# A nanobody against a bacterial enamine/imine deaminase

The surface this nanobody covers on its target, a bacterial enamine/imine deaminase, is a helix face bordered by loops. The helix offers acidic, hydrophobic and basic side chains, while the loops add exposed backbone.

Target sequence: MRKIQVKDVPEPKGHYTPAIESGGLVFASGMLPVDLGTGAPIMGSFEEQLEVLFFNLGALLKSAGCTKDDVVKITAYISDIALWARFNAAYSAFFEGHKPARTVVPLGGKLHYGLDVEIEFVAERR

Starting nanobody: DVQLQASGGGSVQAGGSLRLSCVASQNLKTLGLVGWYRQVPGSQRERVALIGVSTGEYAGSVEGRFTISRDNAKNSIYLQMNNLKPEDSAVYYCRAYKGYVYWGQGTQVTVSS

All structures and binding outcomes here are predictions from modelled interfaces, not measurements. Numbering is sequential along each chain rather than by an antibody scheme, and residues belong to the nanobody unless marked as the target's. Each design is built on and compared with the template, the best sequence so far.

## CDR2, CDR1 and the base of CDR3

G56→T is predicted to enhance affinity. Both residues only graze target K62, so direct contact does not explain the gain. Nearby, T55 begins to pack against target F55, while S54 stops packing against target D8. Replacing flexible glycine may steady CDR2. This design becomes the template.

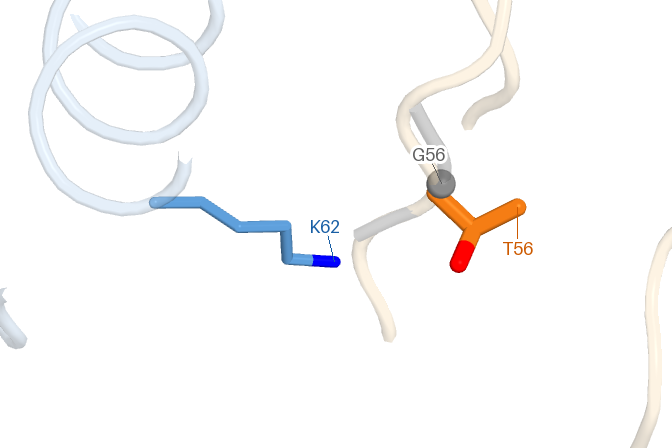
G56→T beside target K62, with the old side chain in gray, the new one in orange and target residues in blue. Each close-up shows one of several predicted models, with close polar atoms joined by dashes; the text counts only contacts that most of the models share.

With K29→R/T30→S/S54→G applied, binding is expected to be reduced. Positions 29 and 30 at most brush target T38. Glycine gives up the hydrogen bond from S54 to the backbone of target K7, although T55 gains one to target K62. The lost serine is a plausible cause, but it is not tested alone. The template stays.

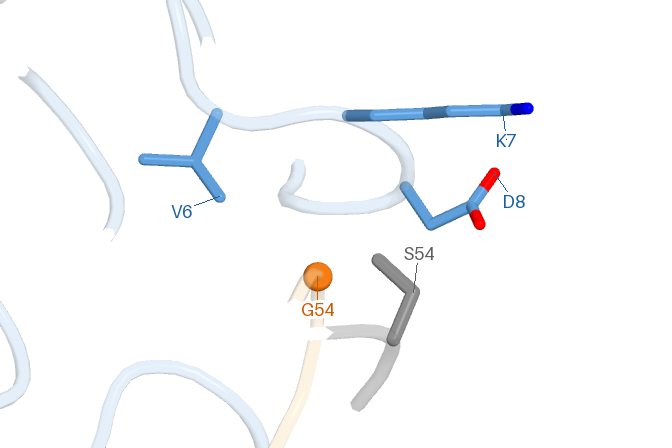
S54→G with target V6, K7 and D8.

R95→T is predicted to weaken binding and is dropped. At the base of CDR3, arginine forms a salt bridge with target E51, whereas short, neutral threonine makes no steady contact. Y97 also loses its hydrogen bond to that glutamate. This acidic patch appears to need a long, positively charged partner.

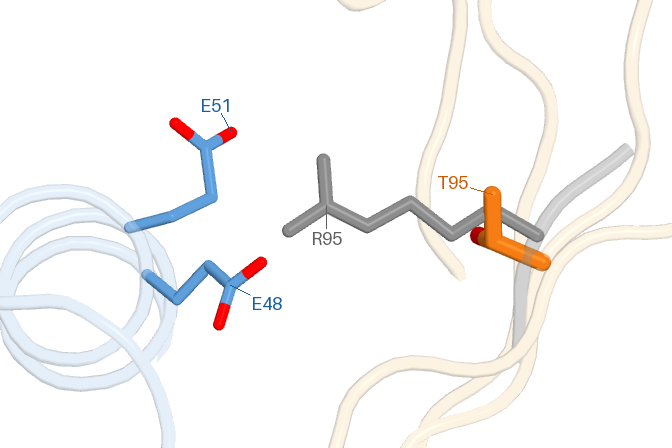
R95→T with target E48 and E51.

Introduced into the template, T56→P has little effect on predicted binding and is not kept. Proline, like threonine, scarcely reaches target K62. S54 regains its packing on target D8, and T55 loses its packing on target F55. Both residues restrict the backbone more than glycine does, which may be why they fare alike.

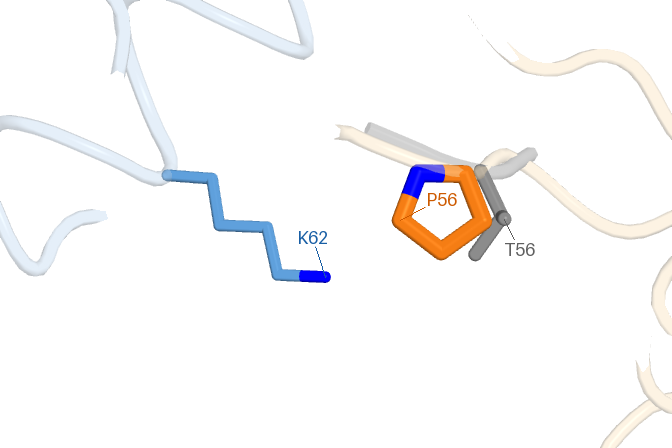
T56→P beside target K62.

## Around target V52 and F55

The design carrying L33→D/V53→T/T55→F is a far looser predicted binder, with no reliable bound arrangement. In the template, L33 rests on target V52 and F55, V53 on target D8 and V9, and T55 on target F55 and A59. Adding charge, polarity and bulk at these close contacts could each be costly, and the design is discarded.

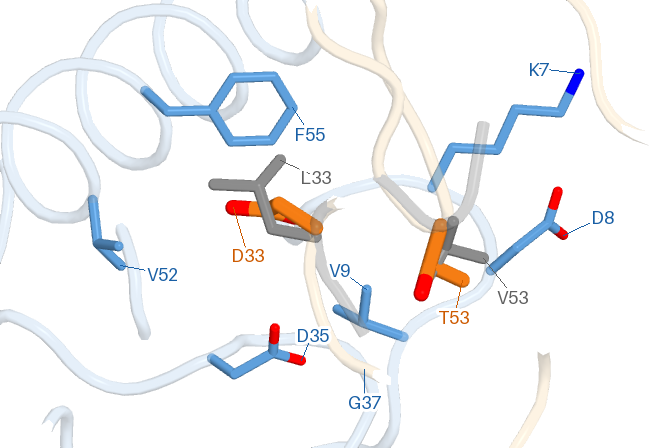
L33→D/V53→T laid onto the earlier design's pose, with target K7, D8, V9, D35, G37, V52 and F55.

For L33→R alone, predicted binding deteriorates sharply, and again no dependable pose emerges. Leucine in CDR1 covers hydrophobic target V52 and F55 while its backbone hydrogen-bonds to target D35. Arginine would press a long, charged side chain into that nonpolar patch, the likely source of the damage. L33 stays.

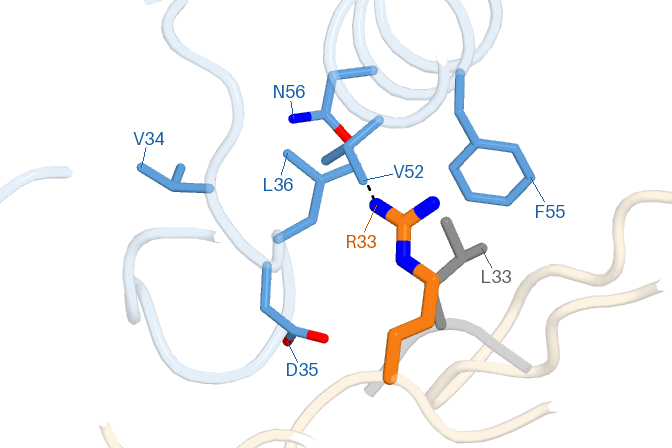
L33→R with target V34, D35, L36, V52, F55 and N56.

I51→Y comes out as affinity-reducing in the model. Neither side chain does more than skim target F55. V53 gains packing on target L36 and G37, and S54 on target K7, so the contacts do not explain the loss. The larger ring may disturb the nanobody's own packing beneath CDR2. Isoleucine is retained.

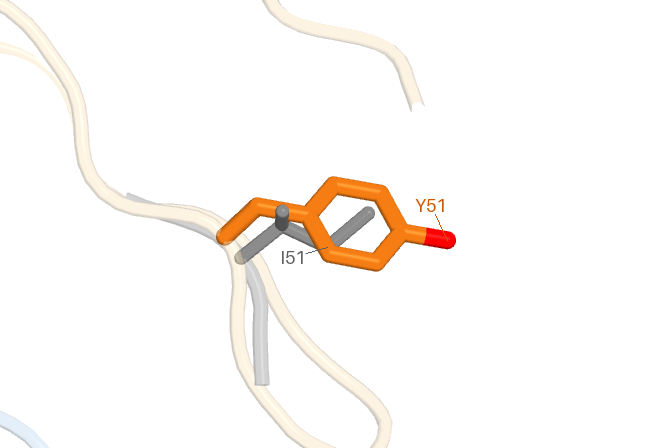
I51→Y, with no target residue close enough to be drawn.

## CDR3 and the neighbouring CDR2 contacts

With V101→G applied, predicted binding is enhanced. Valine packs against target E48, whereas glycine hydrogen-bonds to it through the backbone. Y97 gains packing on target E48 and E51, and S54 on target D8. Removing the branched side chain probably lets CDR3 settle closer to the helix. This design becomes the template.

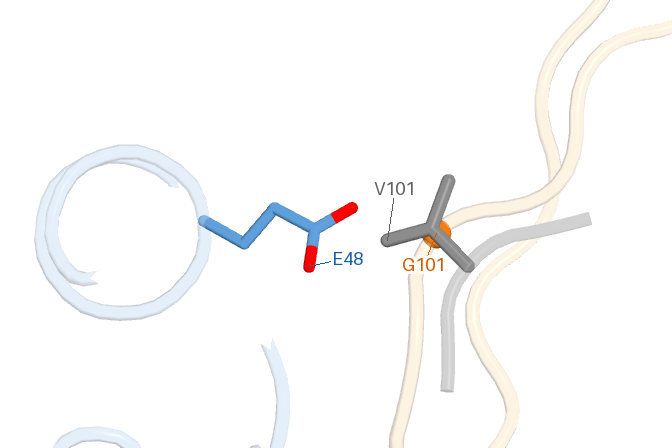
V101→G beside target E48.

L50→F/S54→N/Y100→N is predicted to weaken binding greatly. F50 still packs on target F55, and N54 keeps serine's hydrogen bond and packing with target D8. N100, however, loses tyrosine's packing on target M43 and G44, and the backbone hydrogen bonds from G99 to target G44 and from G101 to target E48 disappear. CDR3 seems to loosen, though no single substitution can be blamed. None is kept.

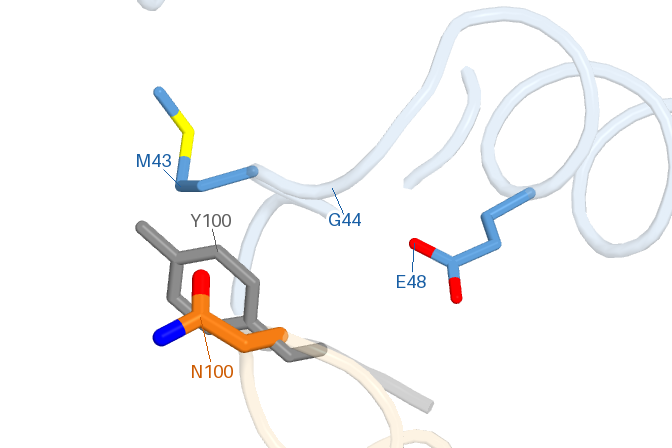
Y100→N with target M43, G44 and E48.

T55→N leaves modelled binding about where it was. Asparagine keeps the contact with target A59 but not with target F55, and V53 and S54 also lose some packing. New packing of L50 on target E51 and R95 on target E48 may compensate. The template is unchanged.

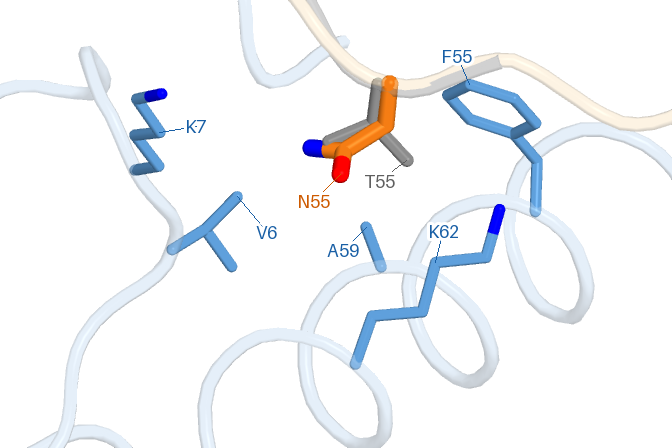
T55→N with target V6, K7, F55, A59 and K62.

The design with Y97→F is a looser predicted binder and is set aside. The ring still lies on target E51 and V52, but without its hydroxyl it cannot hydrogen-bond to the glutamate, and it also loses packing on target E48. S54 switches its hydrogen bond from target D8 to the backbone of target K7. In this template, the tyrosine's extra contacts appear useful.

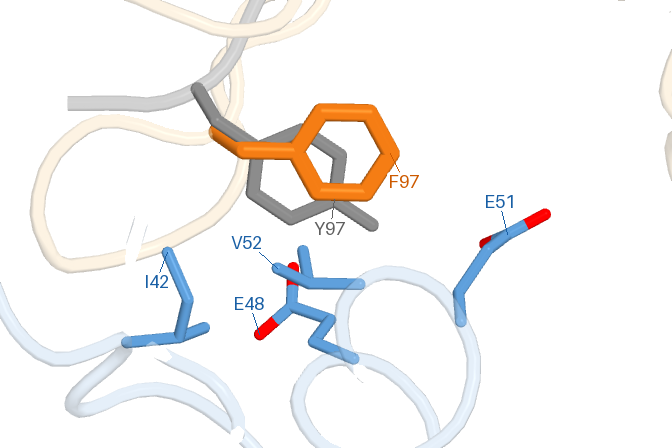
Y97→F with target I42, E48, E51 and V52.

## The loop running from target D35 to G44

For G32→Y, predicted binding stays about the same. Glycine hardly meets target D35 and T38, while tyrosine packs on target D35, L36 and V52 and hydrogen-bonds to target N56. However, L33 loses its backbone hydrogen bond to target D35. A larger footprint need not bring a net gain, and G32 stays.

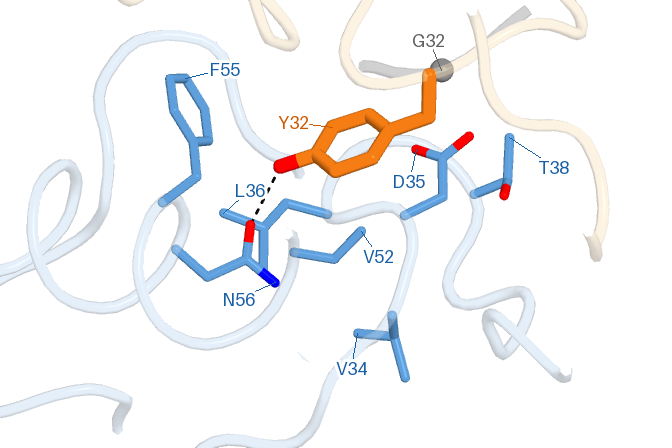
G32→Y with target V34, D35, L36, T38, V52, F55 and N56.

L33→N/T55→G/Y100→F is predicted to be strongly affinity-reducing, with no trustworthy pose, and is discarded. It makes the leucine over target V52 and F55 polar, removes the side chain lying on target F55 and A59, and takes the hydroxyl from the ring beside target M43. The effects cannot be separated, but every design that replaces L33 has lost its pose.

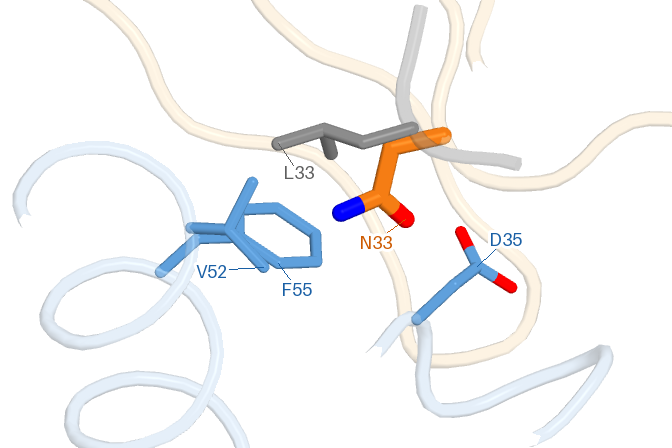
L33→N with target D35, V52 and F55.

With V53→H applied, binding is presumably maintained. Histidine keeps valine's contact with target V9 and trades target D8 for target G37. Elsewhere, R95 gains packing on target E48, and L33 loses its backbone hydrogen bond to target D35. This spot between target loops seems to tolerate a larger, more polar residue, but valine is retained.

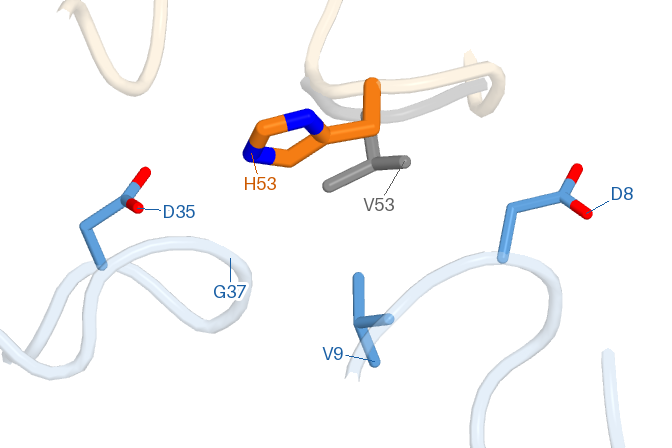
V53→H with target D8, V9, D35 and G37.

L31→I/Y97→F/Y100→R is predicted to strengthen binding and becomes the template. Position 31 remains peripheral, brushing target D35 instead of T38. F97 gives up the hydrogen bond to target E51 and packing on target E48, but adds hydrophobic target I42 to its contacts with target E51 and V52. R100 loses tyrosine's packing on target M43 and G44 and only grazes the surface, though its charge may suit nearby target E48. The backbone hydrogen bond to target D35 passes from L33 to G32, and S54 shifts from target D8 to K7. Since Y97→F alone is unfavorable, the predicted gain apparently depends on one or both of its partners.

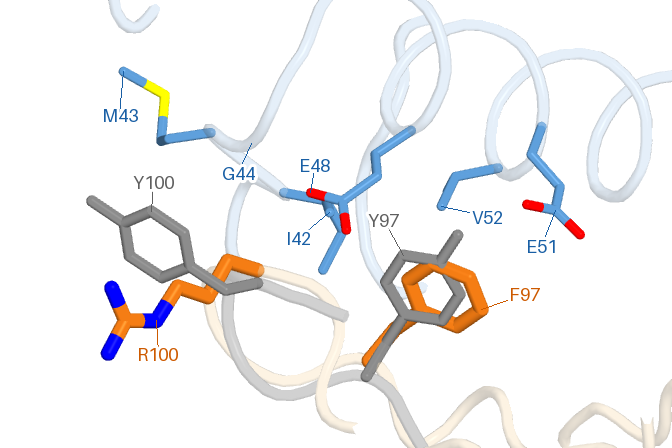
Y97→F/Y100→R with target I42, M43, G44, E48, E51 and V52.

## CDR2 and CDR1 between target D35 and K62

Introducing G52→N has no clear effect on predicted binding. Where glycine only skims target F55, asparagine packs on it and hydrogen-bonds to target D35. The backbone hydrogen bond to that aspartate moves from G32 back to L33, and T55 loses packing on target K62. The exchanges seem to cancel, so the template stands.

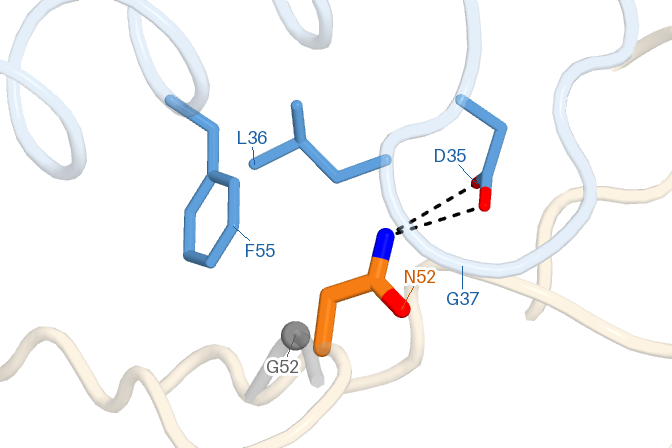
G52→N with target D35, L36, G37 and F55.

On this template, T55→N gives about as tight a predicted binder as before. Asparagine preserves packing on target F55 and A59, and replaces packing on target K62 with a hydrogen bond. Either small polar side chain seems to fit, and threonine stays.

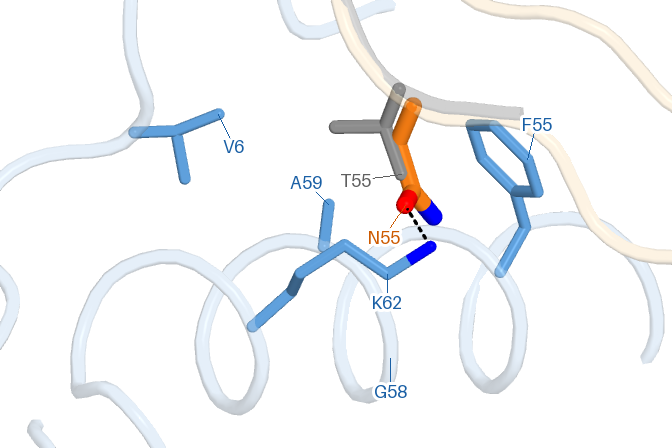
T55→N with target V6, F55, G58, A59 and K62.

For T30→K, predicted binding is essentially unchanged. Both residues only brush target D35 and T38, and lysine forms no salt bridge with the aspartate. The position probably faces mostly solvent, and the substitution is not kept.

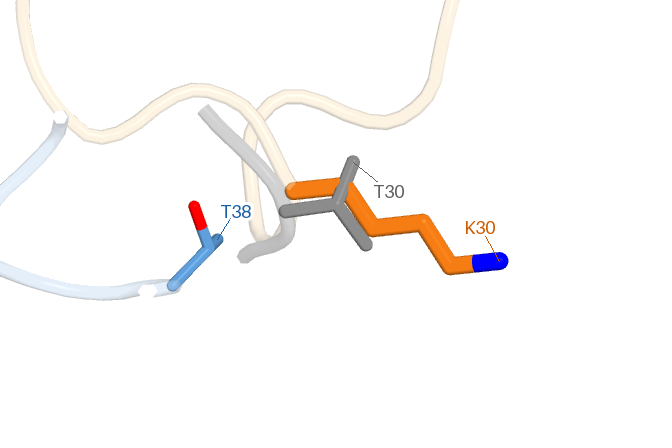
T30→K beside target T38.

## The assembled interface

The best design carries L31→I/G56→T/Y97→F/Y100→R/V101→G. It is predicted to bind far better than the starting nanobody, with a confidently modelled interface.

Final nanobody: DVQLQASGGGSVQAGGSLRLSCVASQNLKTIGLVGWYRQVPGSQRERVALIGVSTTEYAGSVEGRFTISRDNAKNSIYLQMNNLKPEDSAVYYCRAFKGRGYWGQGTQVTVSS

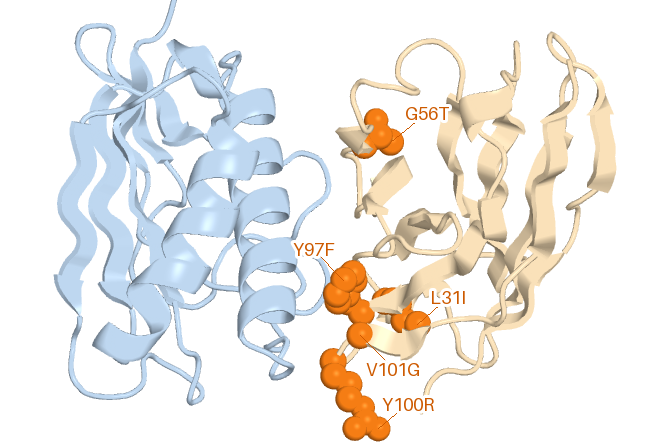
The whole final complex, with the target in pale blue, the nanobody in pale orange and side chains that differ from the start as orange spheres.

The predictions favor a hydrophobic cover for target V52 and F55, supplied by L33 with help from L50 and an aromatic ring at 97. They also favor a long, basic residue at 95, where arginine ends up bridging both target E48 and E51. Y37 hydrogen-bonds to target E51, E57 pairs with target K62, and the backbones of G32 and G99 hold target D35 and M43.

Around this core, the models prefer glycine to valine at 101, threonine or proline at 56, and a small polar residue at 55. Phenylalanine at 97 is favored only in the combination with I31 and R100. Positions 30, 32, 52 and 53 accept the single substitutions tried without predicted gain. The changes to avoid are a charged or polar residue at 33, loss of the arginine at 95, and a bulky ring at 51.